# Mutations in a nanobody modelled against a Nocardiopsis phosphopantetheine-binding protein

A serine at the start of a helix, between an aspartate and a run of largely hydrophobic residues, marked the binding site on the target, a phosphopantetheine-binding protein from Nocardiopsis. All structures and binding effects described here were computed, and none was measured.

Target sequence: MFDKDDVRTRIVEFLGEIYPDRDDISITLRMTDLDSFGIVQLLLALEEHYDVAVLEEMSRFQGEGLEQFADFFSGIGVDTAPAATE

Starting nanobody: QVQLQESGGGLVQAGGSLRLSCTASGRTSGLLIMGWFRQAPGKEREFVATVLRIWPHADYADSVKGRFTISRDNAKNTVYLQMNSLKPEDTAVYYCAALTLDRSSSGELVDYWGQGTQVTVSS

Co-folded model of the target and the binder:
């Protein structure tokens, strides 16, 4: 599993690179505040940085905010993460 | 190697409706986004609407929000654009677009475009 604070920091950094002209980038954004291309670019950046397959897991994500997404992402580092700890 | 086939364009009076369809065929396993762009004479091609295949998310240009609705049928690799309350300024060639991920080429994103379908809204 990944550290939640690290994941949140990386998401904001990647979004800043994807949207260099936006001044509202923060972890408090919702996924609907991003366009489809930006979402894909974020997911691919996370796959590369953390070496995981997140595109295939997106159907399991049920939230709408980037904080909820960061928590979801922190738990998928391997398909079989046990539910026993979080 | 993705082909996009559009249909549904035509001539309609202001206030009317049209429904565009676009079906992707070929190597569609990496298909991530489908959507619509438009280009009016003398203007740059502009974004209209996109829908993400892998997660339920759609976005719209401000100029069409509340009037246009994009939807998808993932089993048929088809996207629809329901256009209501049409205005003369919606007159344009509407292009279907698709974004795919080609993991065999080091994870490259590749876009494909249809040939376009004319939508003309008369006053």

Residues were numbered sequentially along each chain, without an antibody numbering scheme. Nanobody CDR1 and CDR2 met that serine, Ser36, and nearby hydrophobic residues, while CDR3 reached target Phe37, Leu44, Glu47 and Glu56. Every mutation was made in the template, the best nanobody so far.

Trial 1. D59Y replaced a CDR2 aspartate hydrogen-bonded to target Ser36, and L109F a CDR3 leucine touching target Leu44. Predicted affinity was reduced. Both rings found additional contacts, but the bonds to Ser36 disappeared, as did those from nanobody Trp55 and His57 to the target backbone. The added bulk may have displaced CDR2.

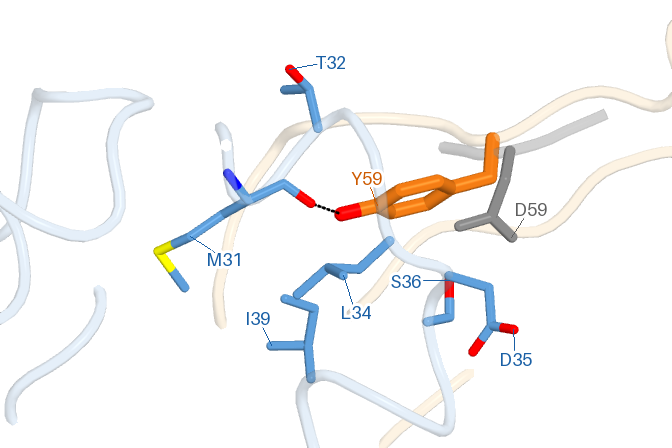
D59Y near target Met31, Asp35 and Ser36, with the old side chain gray, the new one orange and target residues blue. Here and below, any dashes link polar atoms that lie close in one sampled model; only those that persist from model to model count as bonds in the text.

Trial 2. H57N altered a CDR2 histidine that touched target Thr32, Ser36 and Ile39 and bonded to the Leu34 backbone; S104G altered a CDR3 residue without steady contacts. The binder was predicted to underperform the template. Asn57 bonded to the target backbone at Met31 and Leu34 but left Ser36 and Ile39, and nanobody Trp55 lost its hydrogen bond. Either mutation could have been responsible.

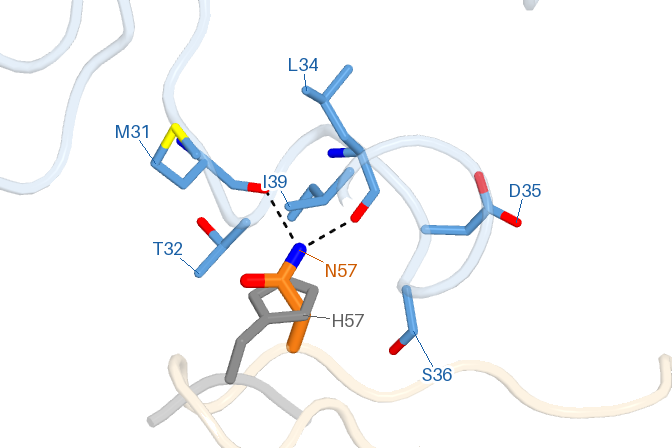
H57N near target Met31, Leu34 and Ser36.

Trial 3. I54V shortened a CDR2 residue lying against target Leu55 and Met58, and L101P replaced a CDR3 contact with target Leu44. The modelled complex appeared far less stable. Val54 kept only Met58, and Pro101 had no steady partner. Nanobody Leu109 also lost Leu44, and Arg103 its salt bridge to target Glu56, suggesting that proline had distorted CDR3.

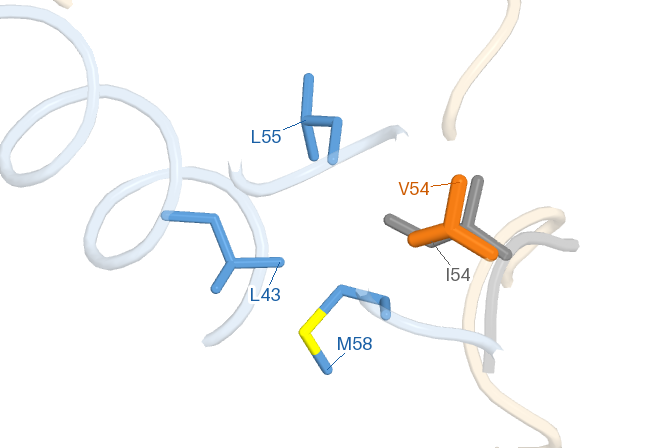
I54V with target Leu43, Leu55 and Met58.

Trial 4. G107N and V110I changed two CDR3 residues without steady target contacts. Grafting them onto the template improved its predicted grip, and both were carried forward. Asn107 grazed target Leu44 and Glu47, while Ile110 stayed clear. Such light contact hardly explained the gain, although replacing glycine may have steadied the loop.

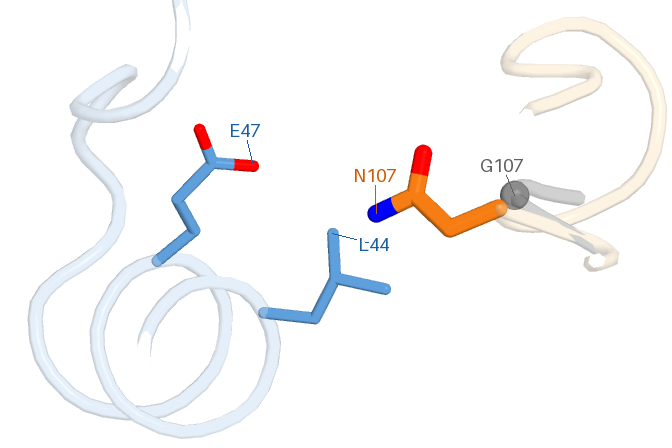
G107N with target Leu44 and Glu47.

Trial 5. I54L, D59I and R103K changed the residues that respectively touched target Leu55, bonded to Ser36 and formed salt bridges with Glu47 and Glu56. Predicted affinity fell sharply, and no reliable binding arrangement emerged. Isoleucine could not supply aspartate's side-chain hydrogen bonds, but the two conservative mutations may also have contributed.

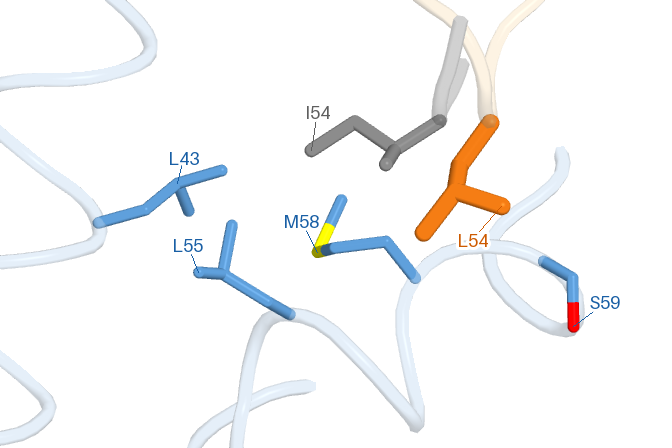
I54L near target Leu43, Leu55, Met58 and Ser59.

Trial 6. H57T replaced the histidine bonded to the target Leu34 backbone, and R103E reversed the charge facing target Glu47 and Glu56. In the model, this binder fell far short of the template and could not be placed with confidence. Repulsion among the glutamates was a plausible cause, as was threonine's short reach.

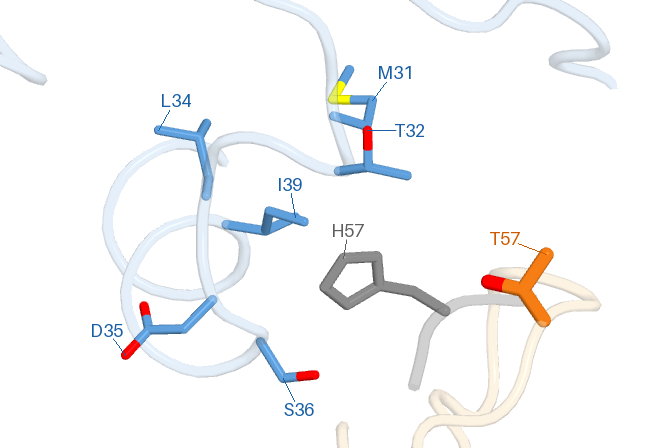
H57T near target Thr32, Leu34, Ser36 and Ile39.

Trial 7. T50M changed a CDR2 threonine that brushed target Ser36, and N107S removed the asparagine grazing target Leu44 and Glu47. The computed complex appeared about as stable as the template's, and neither mutation was kept. Met50 lay against target Asp35, Ser36 and Phe37, whereas Ser107 had no steady contact. The effects may have been small or may have cancelled.

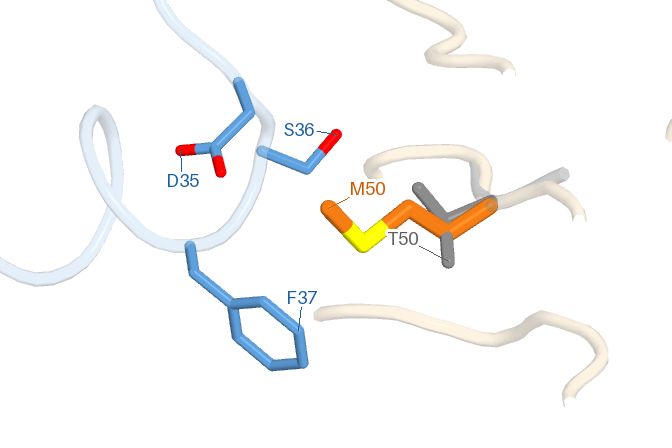
T50M with target Asp35, Ser36 and Phe37.

Trial 8. I54K placed a charge at the contact with target Leu55, D59I removed the carboxylate bonded to target Ser36, and R103T removed the charge paired with target Glu47 and Glu56. Together they greatly loosened the predicted grip, leaving the nanobody's position uncertain. Each mismatched its former partner chemically, so none could be singled out.

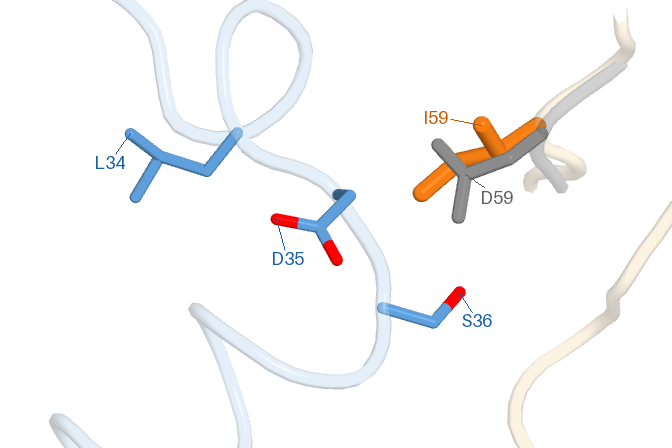
D59I near target Leu34, Asp35 and Ser36, with the variant superimposed on the template's pose.

Trial 9. I54V trimmed the contact with target Leu55, and H57W enlarged the ring beside target Thr32, Ser36 and Ile39. Affinity was predicted to decline. Val54 touched target Met58 instead, and Trp57 kept the Leu34 backbone bond but left Ser36. Nanobody Asp59 lost a bond to Ser36 and sat near the like-charged target Asp35, perhaps displaced by the larger ring.

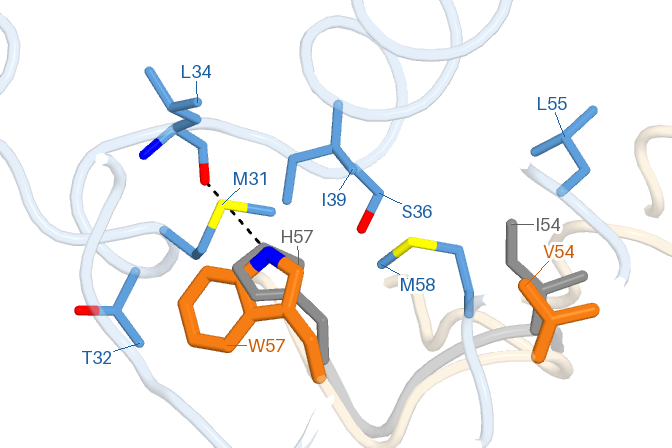
H57W and I54V with target Thr32, Leu34, Ser36, Ile39, Leu55 and Met58.

Trial 10. I33H changed a CDR1 isoleucine resting on target Ser36, Phe37 and Val40, and L109A truncated a leucine covering target Val40 and Leu44. The binder was predicted to perform far below the template, and no dependable pose was found. A polar ring and a methyl group probably covered this hydrophobic helix face poorly.

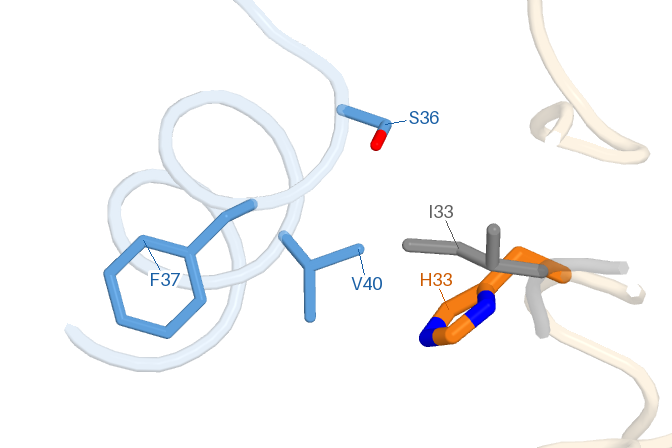
I33H with target Ser36, Phe37 and Val40.

Trial 11. R53M in CDR2 and E108K in CDR3 changed residues with no steady target contact. Carrying both, the modelled complex appeared more stable, and this variant became the template. Neither new side chain engaged the target, so contacts offered no explanation. The slightly more positive net charge may have suited the acidic target.

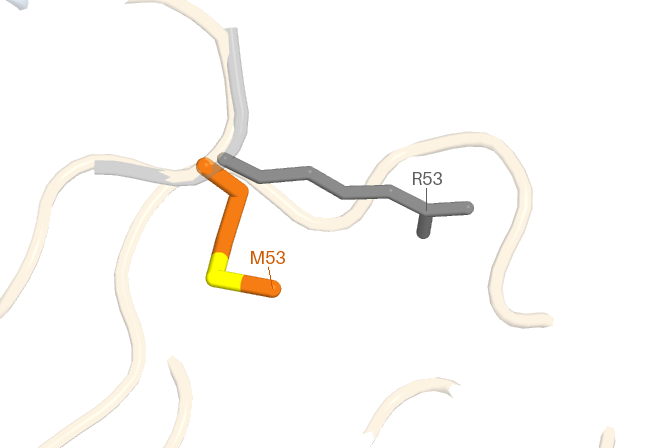
R53M, with no target residue close enough to be drawn.

Trial 12. W55H shrank a CDR2 tryptophan that touched target Met31, Thr32, Met58 and Phe61, and D59H replaced the aspartate bonded to target Ser36. The predicted grip was essentially unchanged, and the template was retained. His55 kept Met58, Phe61 and a bond to the Phe61 backbone, while His59 touched only target Asp35. New hydrogen bonds, from nanobody Thr50 to Ser36 and between the backbones of nanobody Ile54 and target Ser59, may have offset the losses.

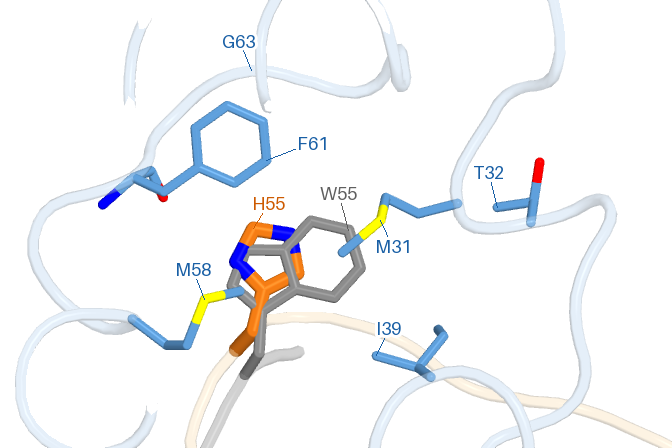
W55H with target Met31, Thr32, Met58 and Phe61.

Trial 13. L32Y enlarged a CDR1 leucine touching target Val40 and Leu55, and H57T shortened the residue bonded to the target Leu34 backbone. Computed affinity was greatly reduced. Tyr32 kept only Leu55, and Thr57 merely skimmed its surroundings without the bond. Threonine was probably too short, and tyrosine may have fitted poorly beside Val40.

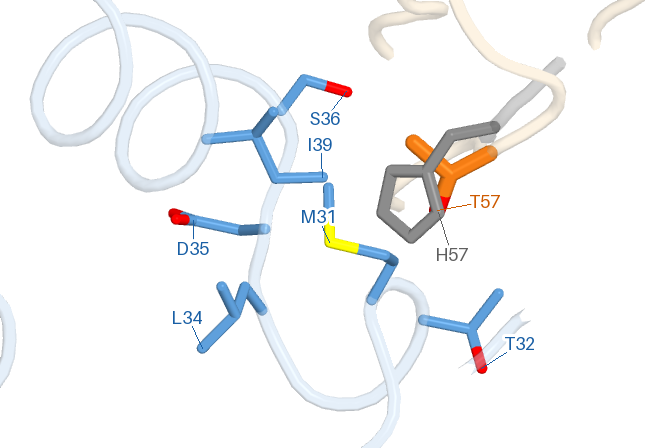
H57T near target Thr32, Leu34, Ser36 and Ile39.

Trial 14. L52P replaced a CDR2 contact with target Ile39, R103P the arginine paired with target Glu47 and Glu56, and N107S a light contact with target Leu44 and Glu47. The binder was predicted to underperform the template severely and had no credible placement. Besides removing contacts, the prolines may have deformed both loops.

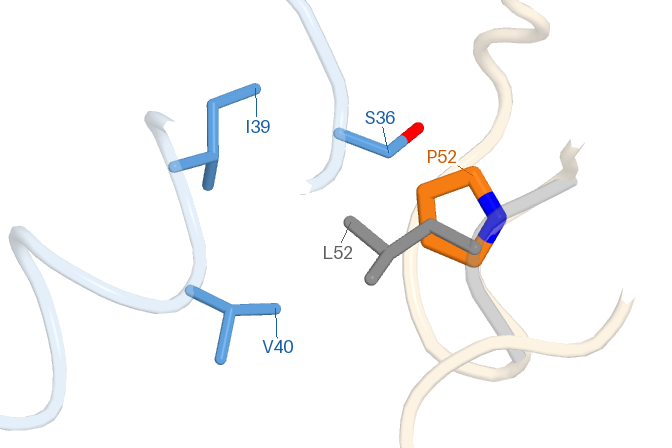
L52P with target Ser36, Ile39 and Val40.

Trial 15. I33R introduced a charge against target Ser36, Phe37 and Val40, and L109V shortened the leucine over target Val40 and Leu44. The predicted complex appeared much less stable. Arg33 bonded to Ser36 but gave up the packing, Val109 scarcely reached Leu44, and nanobody Leu32 and Leu99 lost Val40 and Phe37, respectively. One hydrogen bond apparently could not replace this hydrophobic cover.

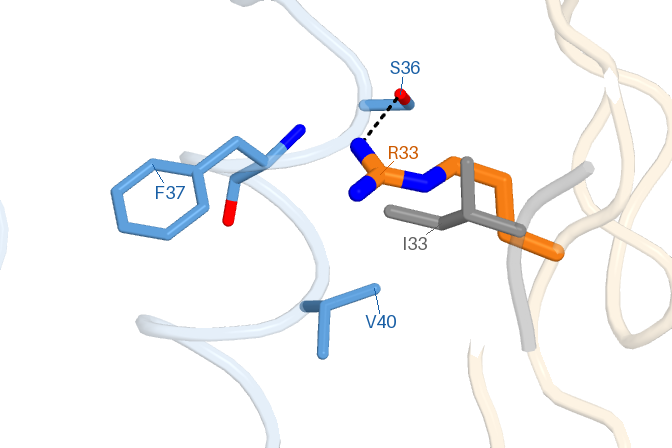
I33R with target Ser36, Phe37 and Val40.

Trial 16. H57N again replaced the histidine beside target Leu34, Ser36 and Ile39, now with L101V at a contact with target Leu44 and S106G at a CDR3 position without steady contacts. The predicted grip improved, and all three were adopted. Asn57 bonded to both the Leu34 backbone and Ser36 while still touching Ile39. Val101 only brushed target Leu55, but nanobody Arg103 and Asn107 settled against Leu55 and Leu44, respectively. The contrast with trial 2 suggested that asparagine's value depended on the accompanying mutations.

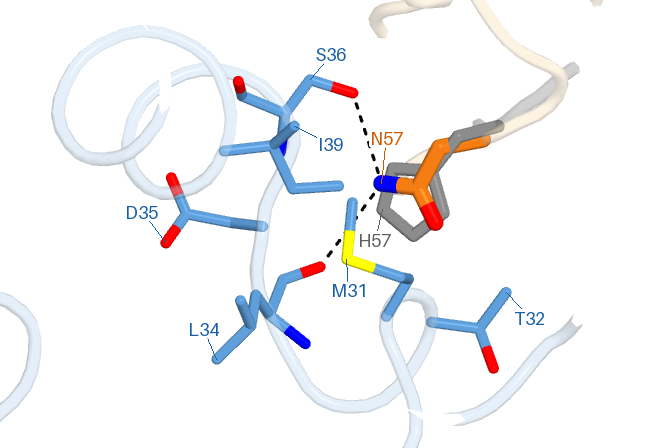
H57N near target Leu34, Ser36 and Ile39.

Trial 17. D59E lengthened the aspartate bonded to target Ser36, and R103N replaced the arginine engaging target Glu47, Glu56 and Leu55. Predicted affinity dropped steeply. Glu59 kept the Ser36 bonds but approached the negative target Asp35, Asn103 had no steady contact, and nanobody Ile54 and Trp55 lost some packing. Repulsion and the missing salt bridges probably both contributed.

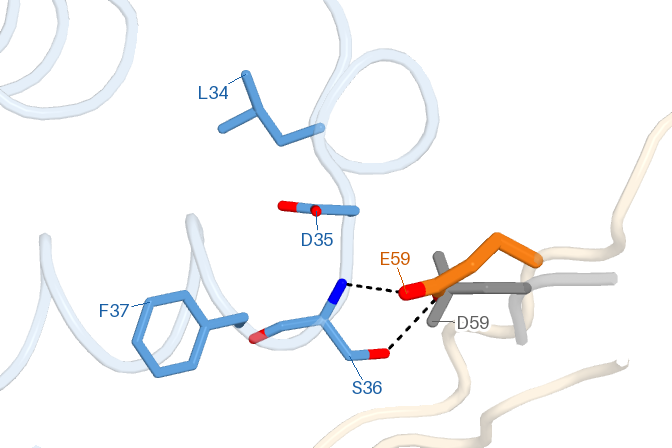
D59E with target Leu34, Asp35, Ser36 and Phe37.

The best design came from trial 16 and carried R53M, H57N, L101V, S106G, G107N, E108K and V110I. It had a confidently modelled interface and was predicted to bind far better than the starting nanobody.

Final nanobody: QVQLQESGGGLVQAGGSLRLSCTASGRTSGLLIMGWFRQAPGKEREFVATVLMIWPNADYADSVKGRFTISRDNAKNTVYLQMNSLKPEDTAVYYCAALTVDRSSGNKLIDYWGQGTQVTVSS

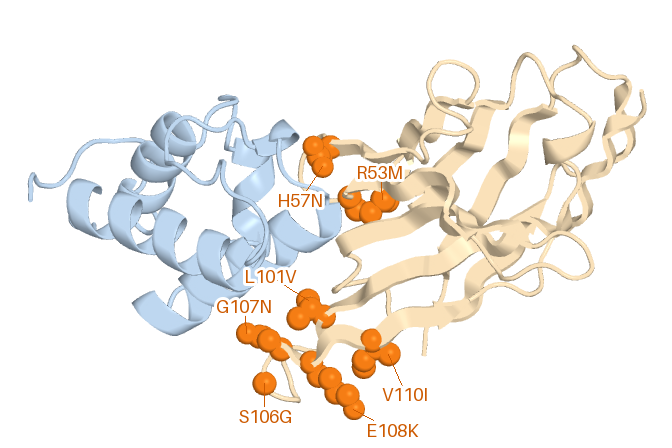
The final complex, with the target pale blue, the nanobody pale orange and side chains differing from the start as orange spheres.

The predictions favored three features, although no mutation was tested alone. The first was hydrophobic cover: nanobody Leu32, Ile33, Leu52, Leu99 and Leu109 over target Phe37, Ile39, Val40 and Leu44, with Ile54 and Trp55 against target Leu55, Met58 and Phe61. The second was compact hydrogen-bonding side chains, Asn57 and Asp59, facing target Ser36 and the Leu34 backbone, although histidine was tolerated at 57 and, in combination, at 55 and 59. The third was Arg103 between target Glu47 and Glu56; every variant lacking it fared far worse, even one with lysine. The predictions disfavored variants with prolines at contact positions, polar residues at 33, shorter ones at 54 or 109, threonine at 57, or large aromatics at 57 or 59. Gains came from variants that preserved these features while adjusting the edges of the interface.